# Changing a nanobody against a DUF3455 domain-containing protein

Our target was a DUF3455 domain-containing protein from Pseudomonadota.

Target sequence, possibly a single domain: MQIYVCKRDGDKPLTWVFKAPLAELYDASGKLIVKHGAGPSWEASDGSKITGKVLQQAPNTTEAGAIPLLLLQATHAGGAGLLSSVRYVQRLQTHGGIAPALPCTEEGQEGRSPYLAQYVFLD

Starting nanobody, numbered sequentially rather than by an antibody scheme: QVQLVESGGGLVQVGGSLRLSCVVSGSIPGLAVEGWYRQAPGKRREMVADIFPGDEANYAGSVKGRFTISRDNAKKTSYLQMNNVKPEDTGVYYCRLISFKVYWGQGTQVTVSS

Predicted starting complex, target first:
């Protein structure tokens, strides 16, 4: 899920503003291995955790209504395990996740947009 | 088609210097992370250095102060300057480029002799 919040910027109309991801990442066998949340952050089931900083993004030219591809620099944020040696994260193969199509009507309203992506963790 | 070609490897004496080059051919997004990795026989491939689009460089602790990564965007080339080399620096050196894909070169052998 991509989580948006309805905000008014001064005199401007209410708009959806990106807030945070809330996602569960599965390996090829369908096992939940990583939780992905605000920061952005990734936490593996073994307790290892990283945070990311966007280095660059590119539009998804295969699917126009999808959030962009990302390359992120990873920083170790705790725990020893699966994510301890990760230095970079790629977000690829994105589907959906853009702001809700219906306009928001109330400041503080949350909107959740489903998305799919492939996350690649690189040392 | 993107290809990475390493050059500059060879035999070098302990305490000596060697400069490795990695030439990128093909079309790549203008912003990429370029790096050098090495592998000694029977060991895992390990990070040596990488450099961000903003020219921030990072080094493995074992090479910090001795090796310098740089790049020339006009020539589409990255360099690894290896100074004061040690026997433990012996191995195959690979360049890697990360954008929205991961690219590896074929490797160049560096052998440090006493």
């Amino acid at each position: 899920m991509q989580i948006y919040v309805c905000k008014r910027d001064g005199d401007k109309p209410l708009t959806w503003v990106f807030k945070a991801p809330l996602a569960e990442l599965y390996d090829a066998s369908g096992k939940l291995i990583v939780k992905h949340g605000a920061g952005p952050s990734w936490e593996a089931s073994d307790g290892s955790k990283i945070t990311g900083k966007v280095l660059q993004q590119a539009p998804n030219t295969t699917e126009a209504g999808a959030i962009p591809l990302l390359l992120l620099q990873a920083t170790h944020a705790g725990g020893a395990g699966l994510l301890s040696s990760v230095r970079y994260v790629q977000r690829l193969q994105t589907h959906g996740g853009i702001a809700p199509a219906l306009p928001c009507t109330e400041e503080g309203q949350e909107g959740r947009s489903p998305y799919l992506a492939q996350y690649v963790f690189l040392d | 088609q993107v290809q990475l070609v390493e050059s500059g490897g060879g035999l070098v004496q302990v305490g000596g210097s060697l400069r490795l080059s990695c030439v990128v051919s093909g079309s790549i997004p203008g912003l990429a992370v370029e790096g050098w990795y090495r592998q000694a026989p029977g060991k895992r491939r390990e990070m040596v250095a990488d450099i961000f689009p903003g020219d921030e460089a990072n080094y493995a602790g074992s090479v910090k102060g001795r090796f310098t990564i740089s790049r020339d965007n006009a020539k589409k080339t990255s360099y690894l300057q290896m100074n004061n080399v040690k026997p433990e620096d012996t191995g195959v050196y690979y360049c890697r480029l990360i954008s929205f894909k991961v690219y590896w070169g074929q490797g160049t052998q560096v052998t440090v002799s006493s």

Every structure and binding effect here was inferred by computation, and none was measured.

## 1. F52T

Let's begin in the binder's CDR2. The predicted binding verdict on F52T: greatly improved. Phe52 had rested against the target's Gln73 and Tyr88, whereas the smaller threonine only grazed them. Meanwhile, binder Asp50 settled against Tyr88, and binder Arg96 gained a salt bridge to target Asp123. Perhaps the bulky ring had kept its neighbours from seating properly. This became the best design so far.

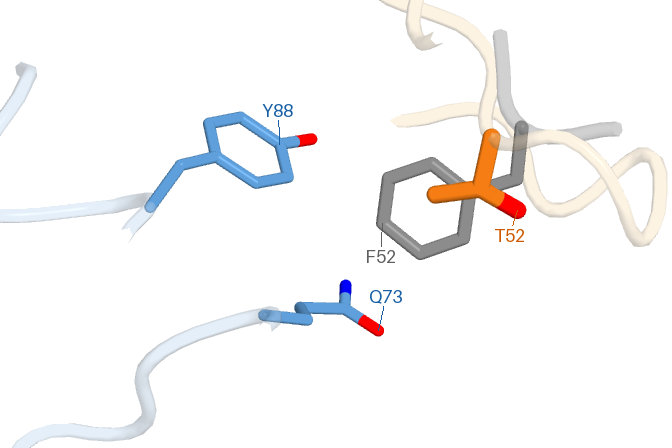
F52T, with the old side chain in gray, the new one in orange, and target Gln73 and Tyr88 in blue. Here and below, any dashes link polar atoms that lie close in one sampled model; a bond that most other predictions lack is treated as absent in the text.

## 2. F100L

With F100L in CDR3, binding was predicted to be poorer. Phe100 had spread across the target's Gln56, Gln57, Ala58, Leu69, Leu70 and Leu92. Leucine held on to only Ala58, Leu69 and Leu70. Being hydrophobic was apparently not enough to replace a broad aromatic ring.

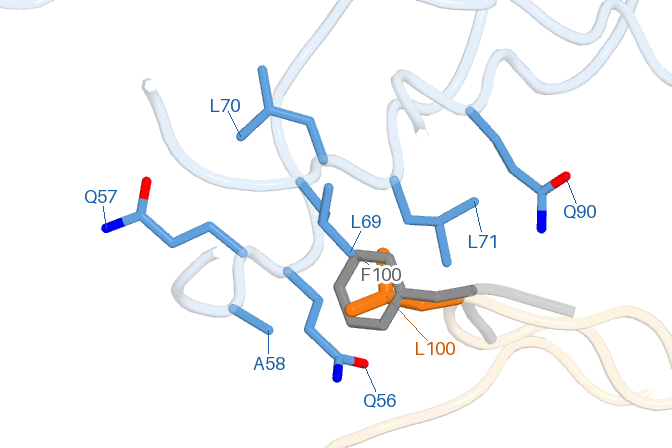
F100L among target residues including Gln56, Ala58, Leu69 and Leu70.

## 3. K101R

The K101R variant's modelled affinity was maintained. Lysine and arginine both carry a positive charge, and at this CDR3 position each merely brushed the target's Gln90, so little seemed to be at stake. Lys101 stayed.

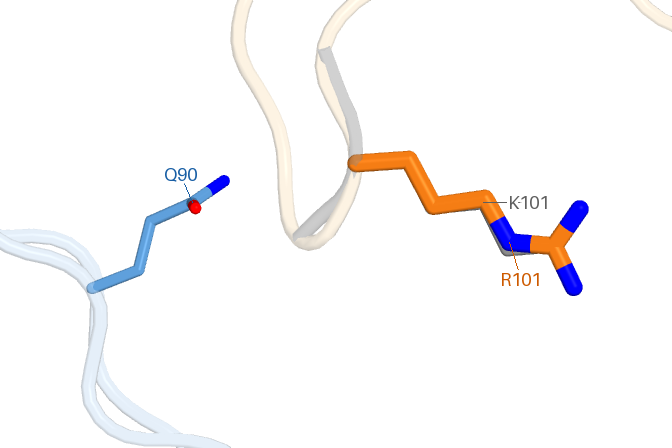
K101R beside target Gln90.

## 4. D50Q

For D50Q in CDR2, the computed verdict was weaker binding. Asp50 had formed a salt bridge with the target's Arg87 while hydrogen-bonding to Tyr88 and leaning on it. Glutamine kept the Tyr88 contacts and added a hydrogen bond to the backbone of target Asp123, but lost the bridge. That suggests the charge was worth more than the added bond.

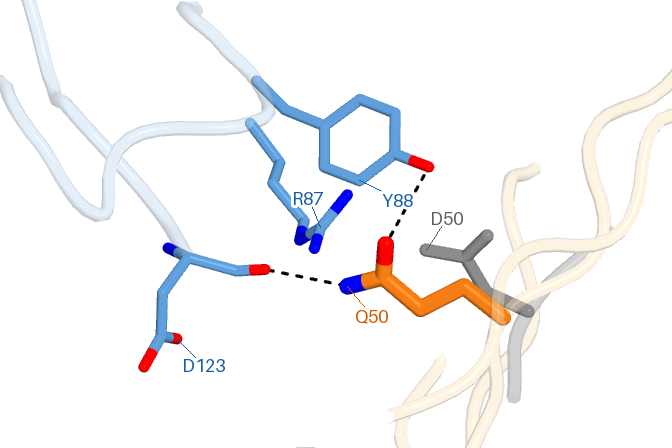
D50Q with target Arg87, Tyr88 and Asp123.

## 5. R96M/S99A

With R96M/S99A in CDR3, binding was expected to be poorer. Arg96 had held the target's Asp123 through a salt bridge and a hydrogen bond to its backbone; uncharged methionine found no lasting contact. Ala99 preserved serine's backbone hydrogen bond to target Gln90. Losing arginine looks the likelier cause, though the changes were not separated.

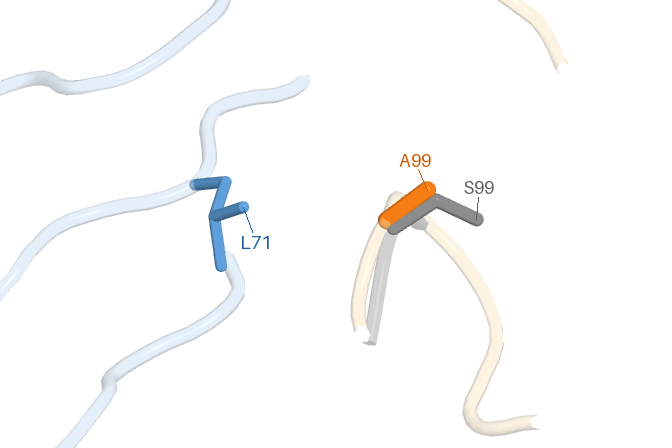
S99A near target Leu71.

## 6. D50E/S99P

The D50E/S99P variant's predicted affinity fell sharply. No reliable binding arrangement emerged, so we can only reason from chemistry. Glutamate's extra length might misplace the charge facing target Arg87, while proline constrains the backbone and lacks an amide hydrogen, which might disturb the bond to target Gln90.

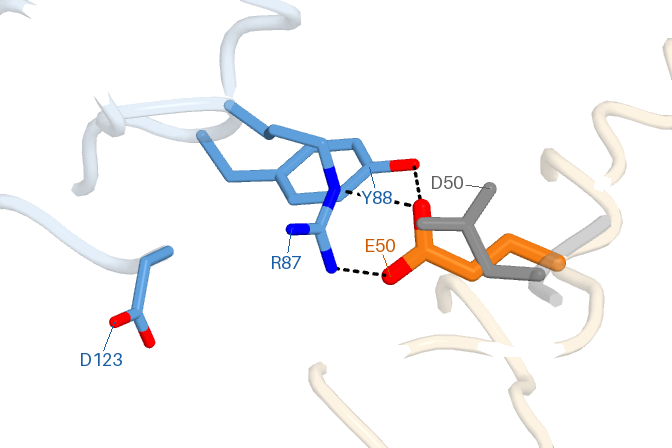
D50E with target Arg87, Tyr88 and Asp123.

## 7. V33D

Our modelled verdict on V33D in CDR1: binding worsened greatly. Valine had lain against the target's Tyr88. Aspartate did too, and even added a hydrogen bond to it. However, binder Asp50 stopped packing against that ring, and binder Arg96 lost its salt bridge. Another negative charge at Tyr88, alongside Asp50, may have been costly to bury.

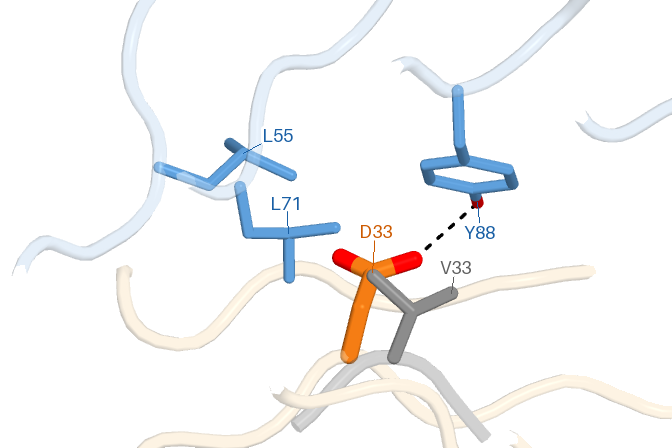
V33D with target Leu55, Leu71 and Tyr88.

## 8. D50R/S99G

With D50R/S99G, binding was predicted to be far poorer. The binder could not be placed with confidence, leaving no new contacts to interpret. Arginine would plausibly repel the target's Arg87, and glycine could loosen the backbone that had bonded to target Gln90.

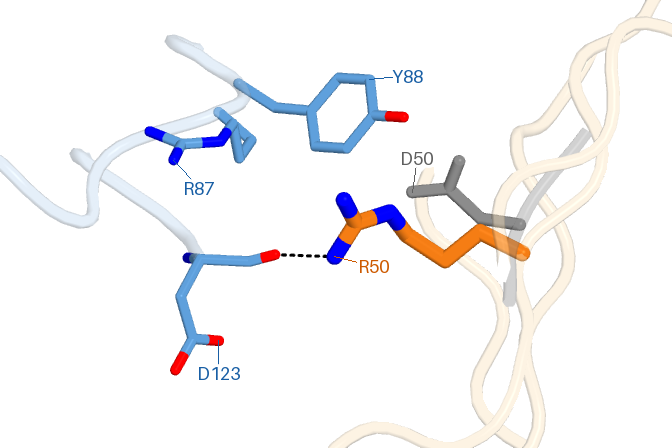
D50R with target Arg87, Tyr88 and Asp123.

## 9. L31R/F100S

The L31R/F100S variant's computed affinity decreased. In CDR1, Arg31 made a backbone hydrogen bond to target Gln56, which leucine had only skimmed. Ser100 gave up the ring's broad packing and scarcely reached target Gln90 and Leu92. Binder Pro53 and Ile98 gained contacts, but binder Arg96 came close to the target's similarly charged Arg87. The lost packing and that repulsion may have outweighed the gains.

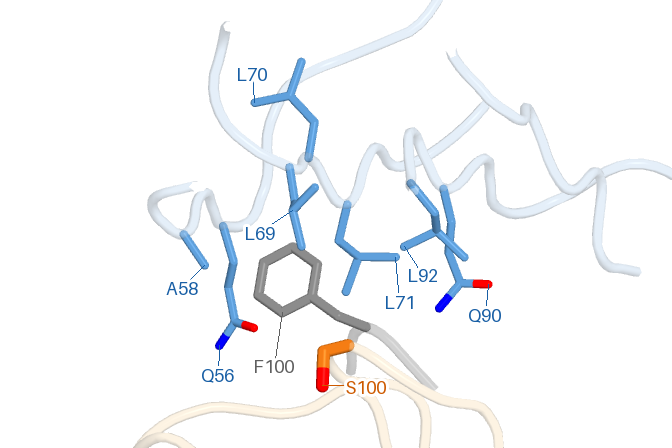
F100S among target residues including Leu69, Gln90 and Leu92.

## 10. V102N

For V102N in CDR3, the predicted binding verdict was steady. Valine had sat against the target's Leu122, while polar asparagine made only glancing contact there and at Gln90. Binder Arg96 also lost its salt bridge. Neither interaction therefore seemed essential, and the change was not carried forward.

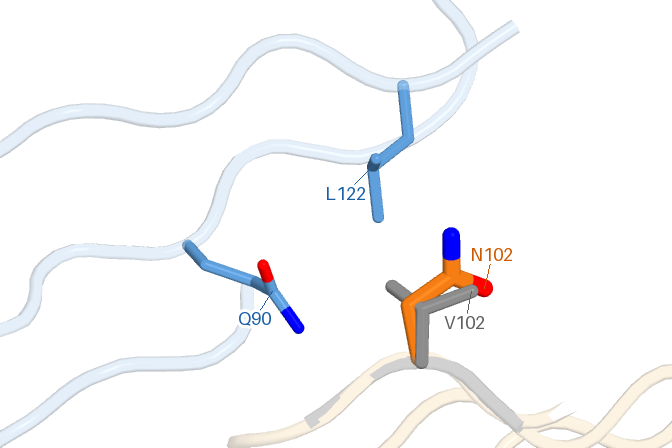
V102N beside target Gln90 and Leu122.

## 11. G30N/F100G

With G30N/F100G, we had a prediction of poorer binding. The binder shifted: its position 30 went from brushing target Gln56 to brushing Ala58 and Leu69, and its Leu31 moved onto target Gln56, Gln57 and Ala58, vacated by the ring. Gly100 took over binder Ser99's backbone bond to target Gln90. Binder Arg96 lost its hydrogen bond to target Asp123, and binder Ile98 left target Tyr88. Phe100 may thus have helped set the whole orientation.

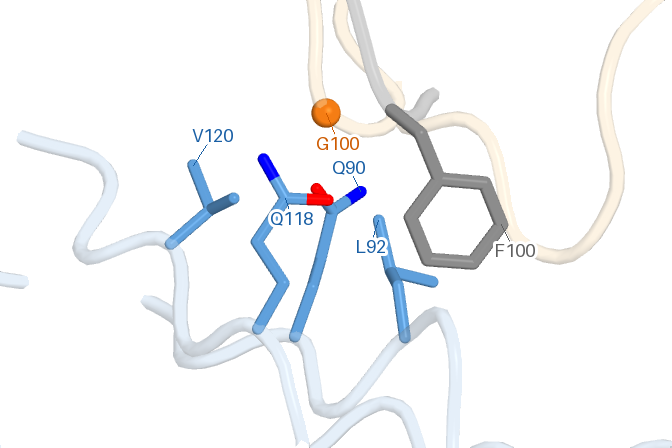
F100G, with the old binder laid onto the new pose, near target Gln90, Leu92, Gln118 and Val120.

## 12. L31D

The L31D variant's expected affinity was about the same. Both leucine and aspartate hardly met the target's Gln56, which probably explains why such different chemistry was tolerated. The best design so far still carried only F52T.

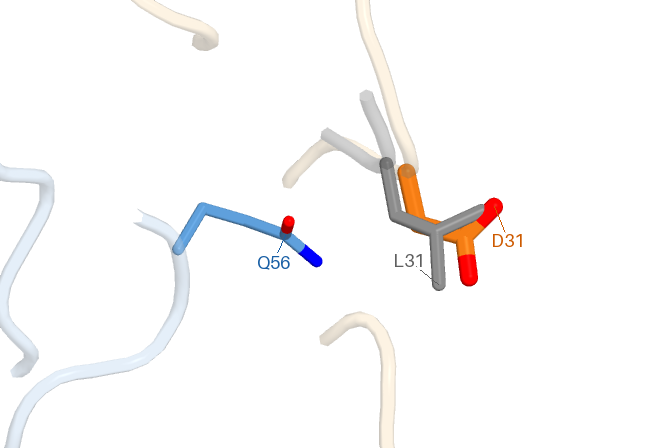
L31D beside target Gln56.

## 13. K101D/V102H

The computed verdict on K101D/V102H: binding held steady. Asp101 gained a backbone hydrogen bond to target Gln90, and His102 took valine's place against target Leu122, while binder Arg96 lost its salt bridge. This end of CDR3 seemed to accept even a charge reversal. Neither change was kept.

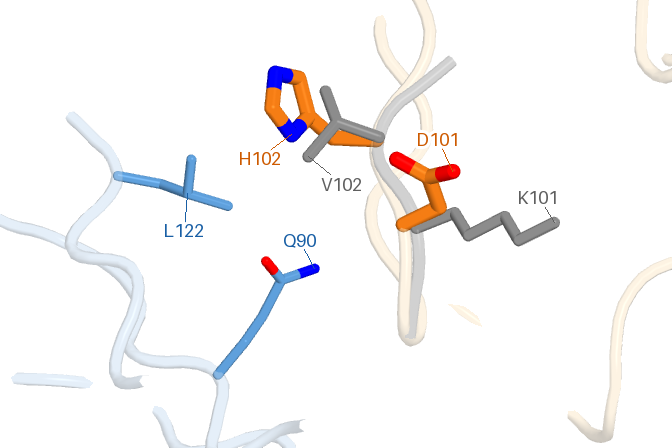
K101D/V102H with target Gln90 and Leu122.

## 14. N58G/I98L

With N58G/I98L, binding was predicted to be better. In CDR3, Leu98 retained isoleucine's contacts with the target's Leu71, Tyr88 and Leu122, and also reached Gln90. In CDR2, Asn58 had lightly touched target Gln73, Arg87 and Tyr88; glycine grazed only Arg87. The binder's Arg96 salt bridge and Val102 packing were lost.

Leucine's different branching may have fitted this largely hydrophobic patch better, but we cannot credit either change alone. Both joined F52T in the best design so far.

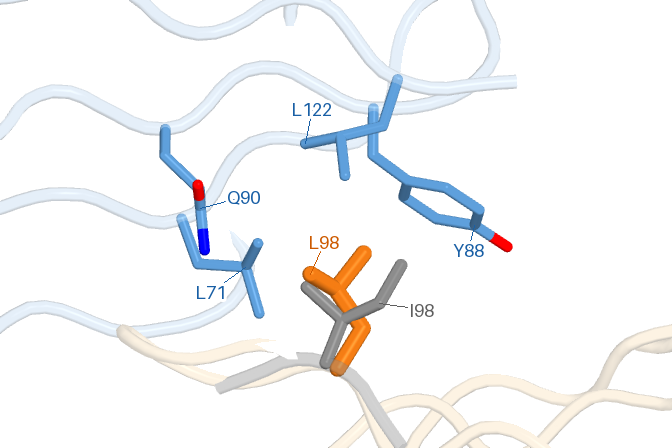
I98L with target Leu71, Tyr88, Gln90 and Leu122.

## 15. P29R/F100N

Against that new baseline, the P29R/F100N variant's modelled affinity dropped steeply. Pro29 had just reached the target's Gln56, and arginine found no stable partner. Small, polar Asn100 kept only target Leu69 from the ring's footprint. This fitted the earlier losses at position 100, although removing proline might also have loosened CDR1.

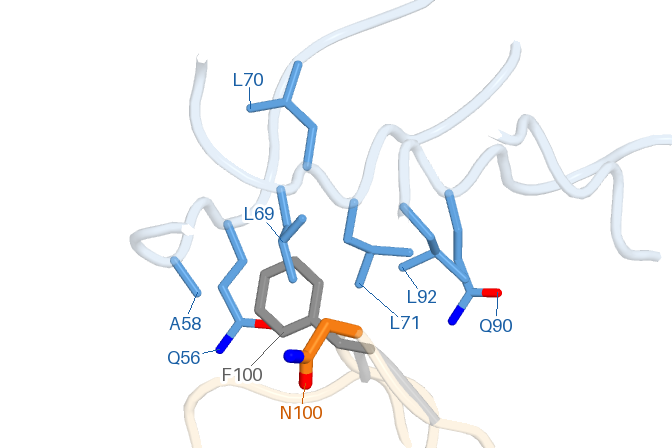
F100N among target residues including Gln56, Ala58, Leu69 and Leu92.

## 16. L31I/R96F

For L31I/R96F, the predicted verdict was much weaker binding. In the best design so far, Leu31 made a backbone hydrogen bond to target Gln56, and isoleucine preserved it. Phe96 lost arginine's hydrogen bond to the backbone of target Asp123 and gained nothing lasting. Arg96 may therefore have mattered even without its salt bridge.

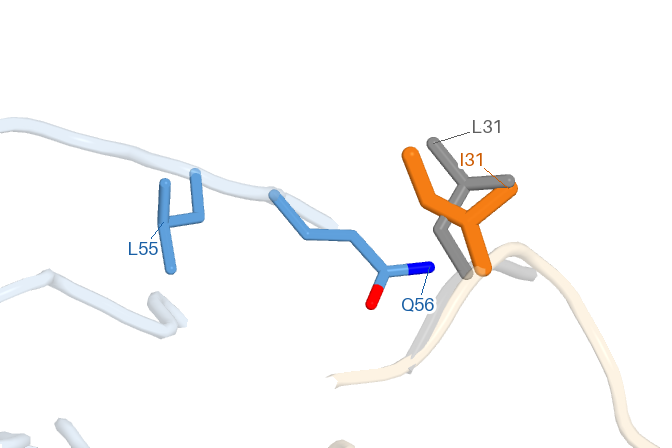
L31I beside target Leu55 and Gln56.

## 17. D50N

With D50N, binding was expected to be poorer. Asparagine still rested on the target's Tyr88, but lost both the hydrogen bond to it and the salt bridge to Arg87. Because asparagine is nearly aspartate's size but neutral, this was our cleanest hint that the charge mattered.

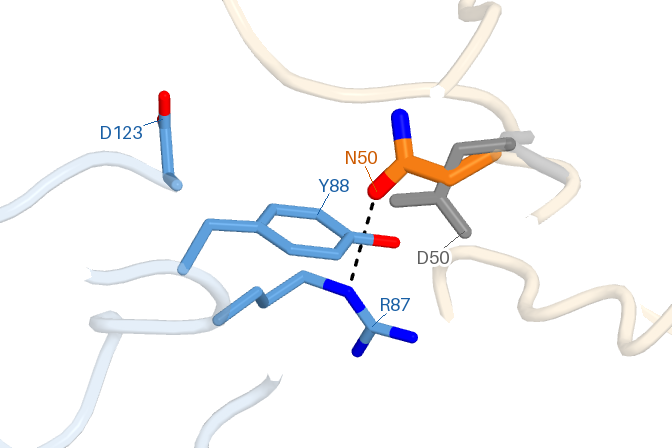
D50N with target Arg87, Tyr88 and Asp123.

## 18. L31H/R96E

The L31H/R96E variant's computed affinity decreased greatly. His31 kept the backbone bond to target Gln56, but Glu96 had no persistent contact. Binder Tyr37 also stopped packing against target Asp123, and binder Leu98 against target Gln90. Glutamate could not donate arginine's hydrogen bond, and it may have repelled Asp123.

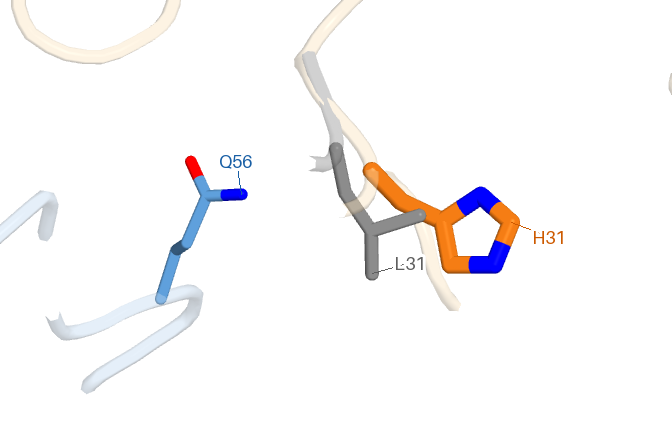
L31H beside target Gln56.

## 19. D50W/F100R

The modelled verdict on D50W/F100R: binding worsened severely. There was no trustworthy pose to explain why. Plausibly, tryptophan put bulk where the target's Arg87 had met an acid, while arginine brought charge to the target's leucine-rich patch.

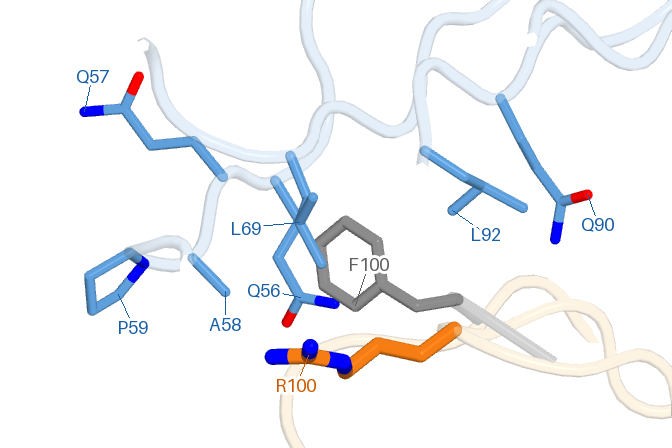
F100R, with the variant laid onto the earlier design's pose, near target residues including Gln56, Ala58, Leu69 and Leu92.

## The resulting design and what the target favors

The best design overall carried F52T/N58G/I98L. It was predicted to bind far better than the starting nanobody, with moderate confidence in its interface.

Final sequence: QVQLVESGGGLVQVGGSLRLSCVVSGSIPGLAVEGWYRQAPGKRREMVADITPGDEAGYAGSVKGRFTISRDNAKKTSYLQMNNVKPEDTGVYYCRLLSFKVYWGQGTQVTVSS

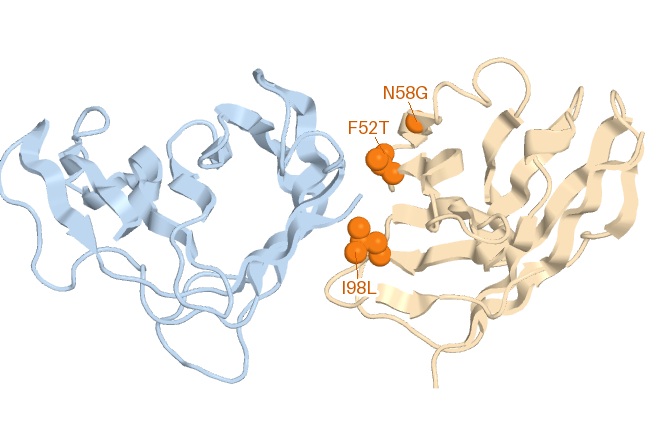
The final complex, with the target in pale blue, the binder in pale orange, and side chains that differ from the start as orange spheres.

So what should you take away? In the binder's CDR3, the predictions favored a broad aromatic ring at position 100, covering the target's strands around Ala58, Leu69 and Leu92. They favored an aliphatic side chain at 98 against target Leu71, Tyr88 and Leu122, with leucine doing best in company with binder Gly58. Between them, Ser99 offered its backbone to target Gln90.

Around the target's Tyr88, they favored a small threonine at binder position 52, nonpolar valine at 33, and aspartate at 50 to pair with target Arg87. They also favored keeping binder Arg96 as a hydrogen-bond donor to target Asp123, though it was never changed alone. Binder positions 31, 101 and 102 looked comparatively forgiving.

The predictions argued against shrinking the binder's Phe100, neutralizing its Asp50, putting an acid at 33, or swapping Arg96 for a nonpolar or acidic residue.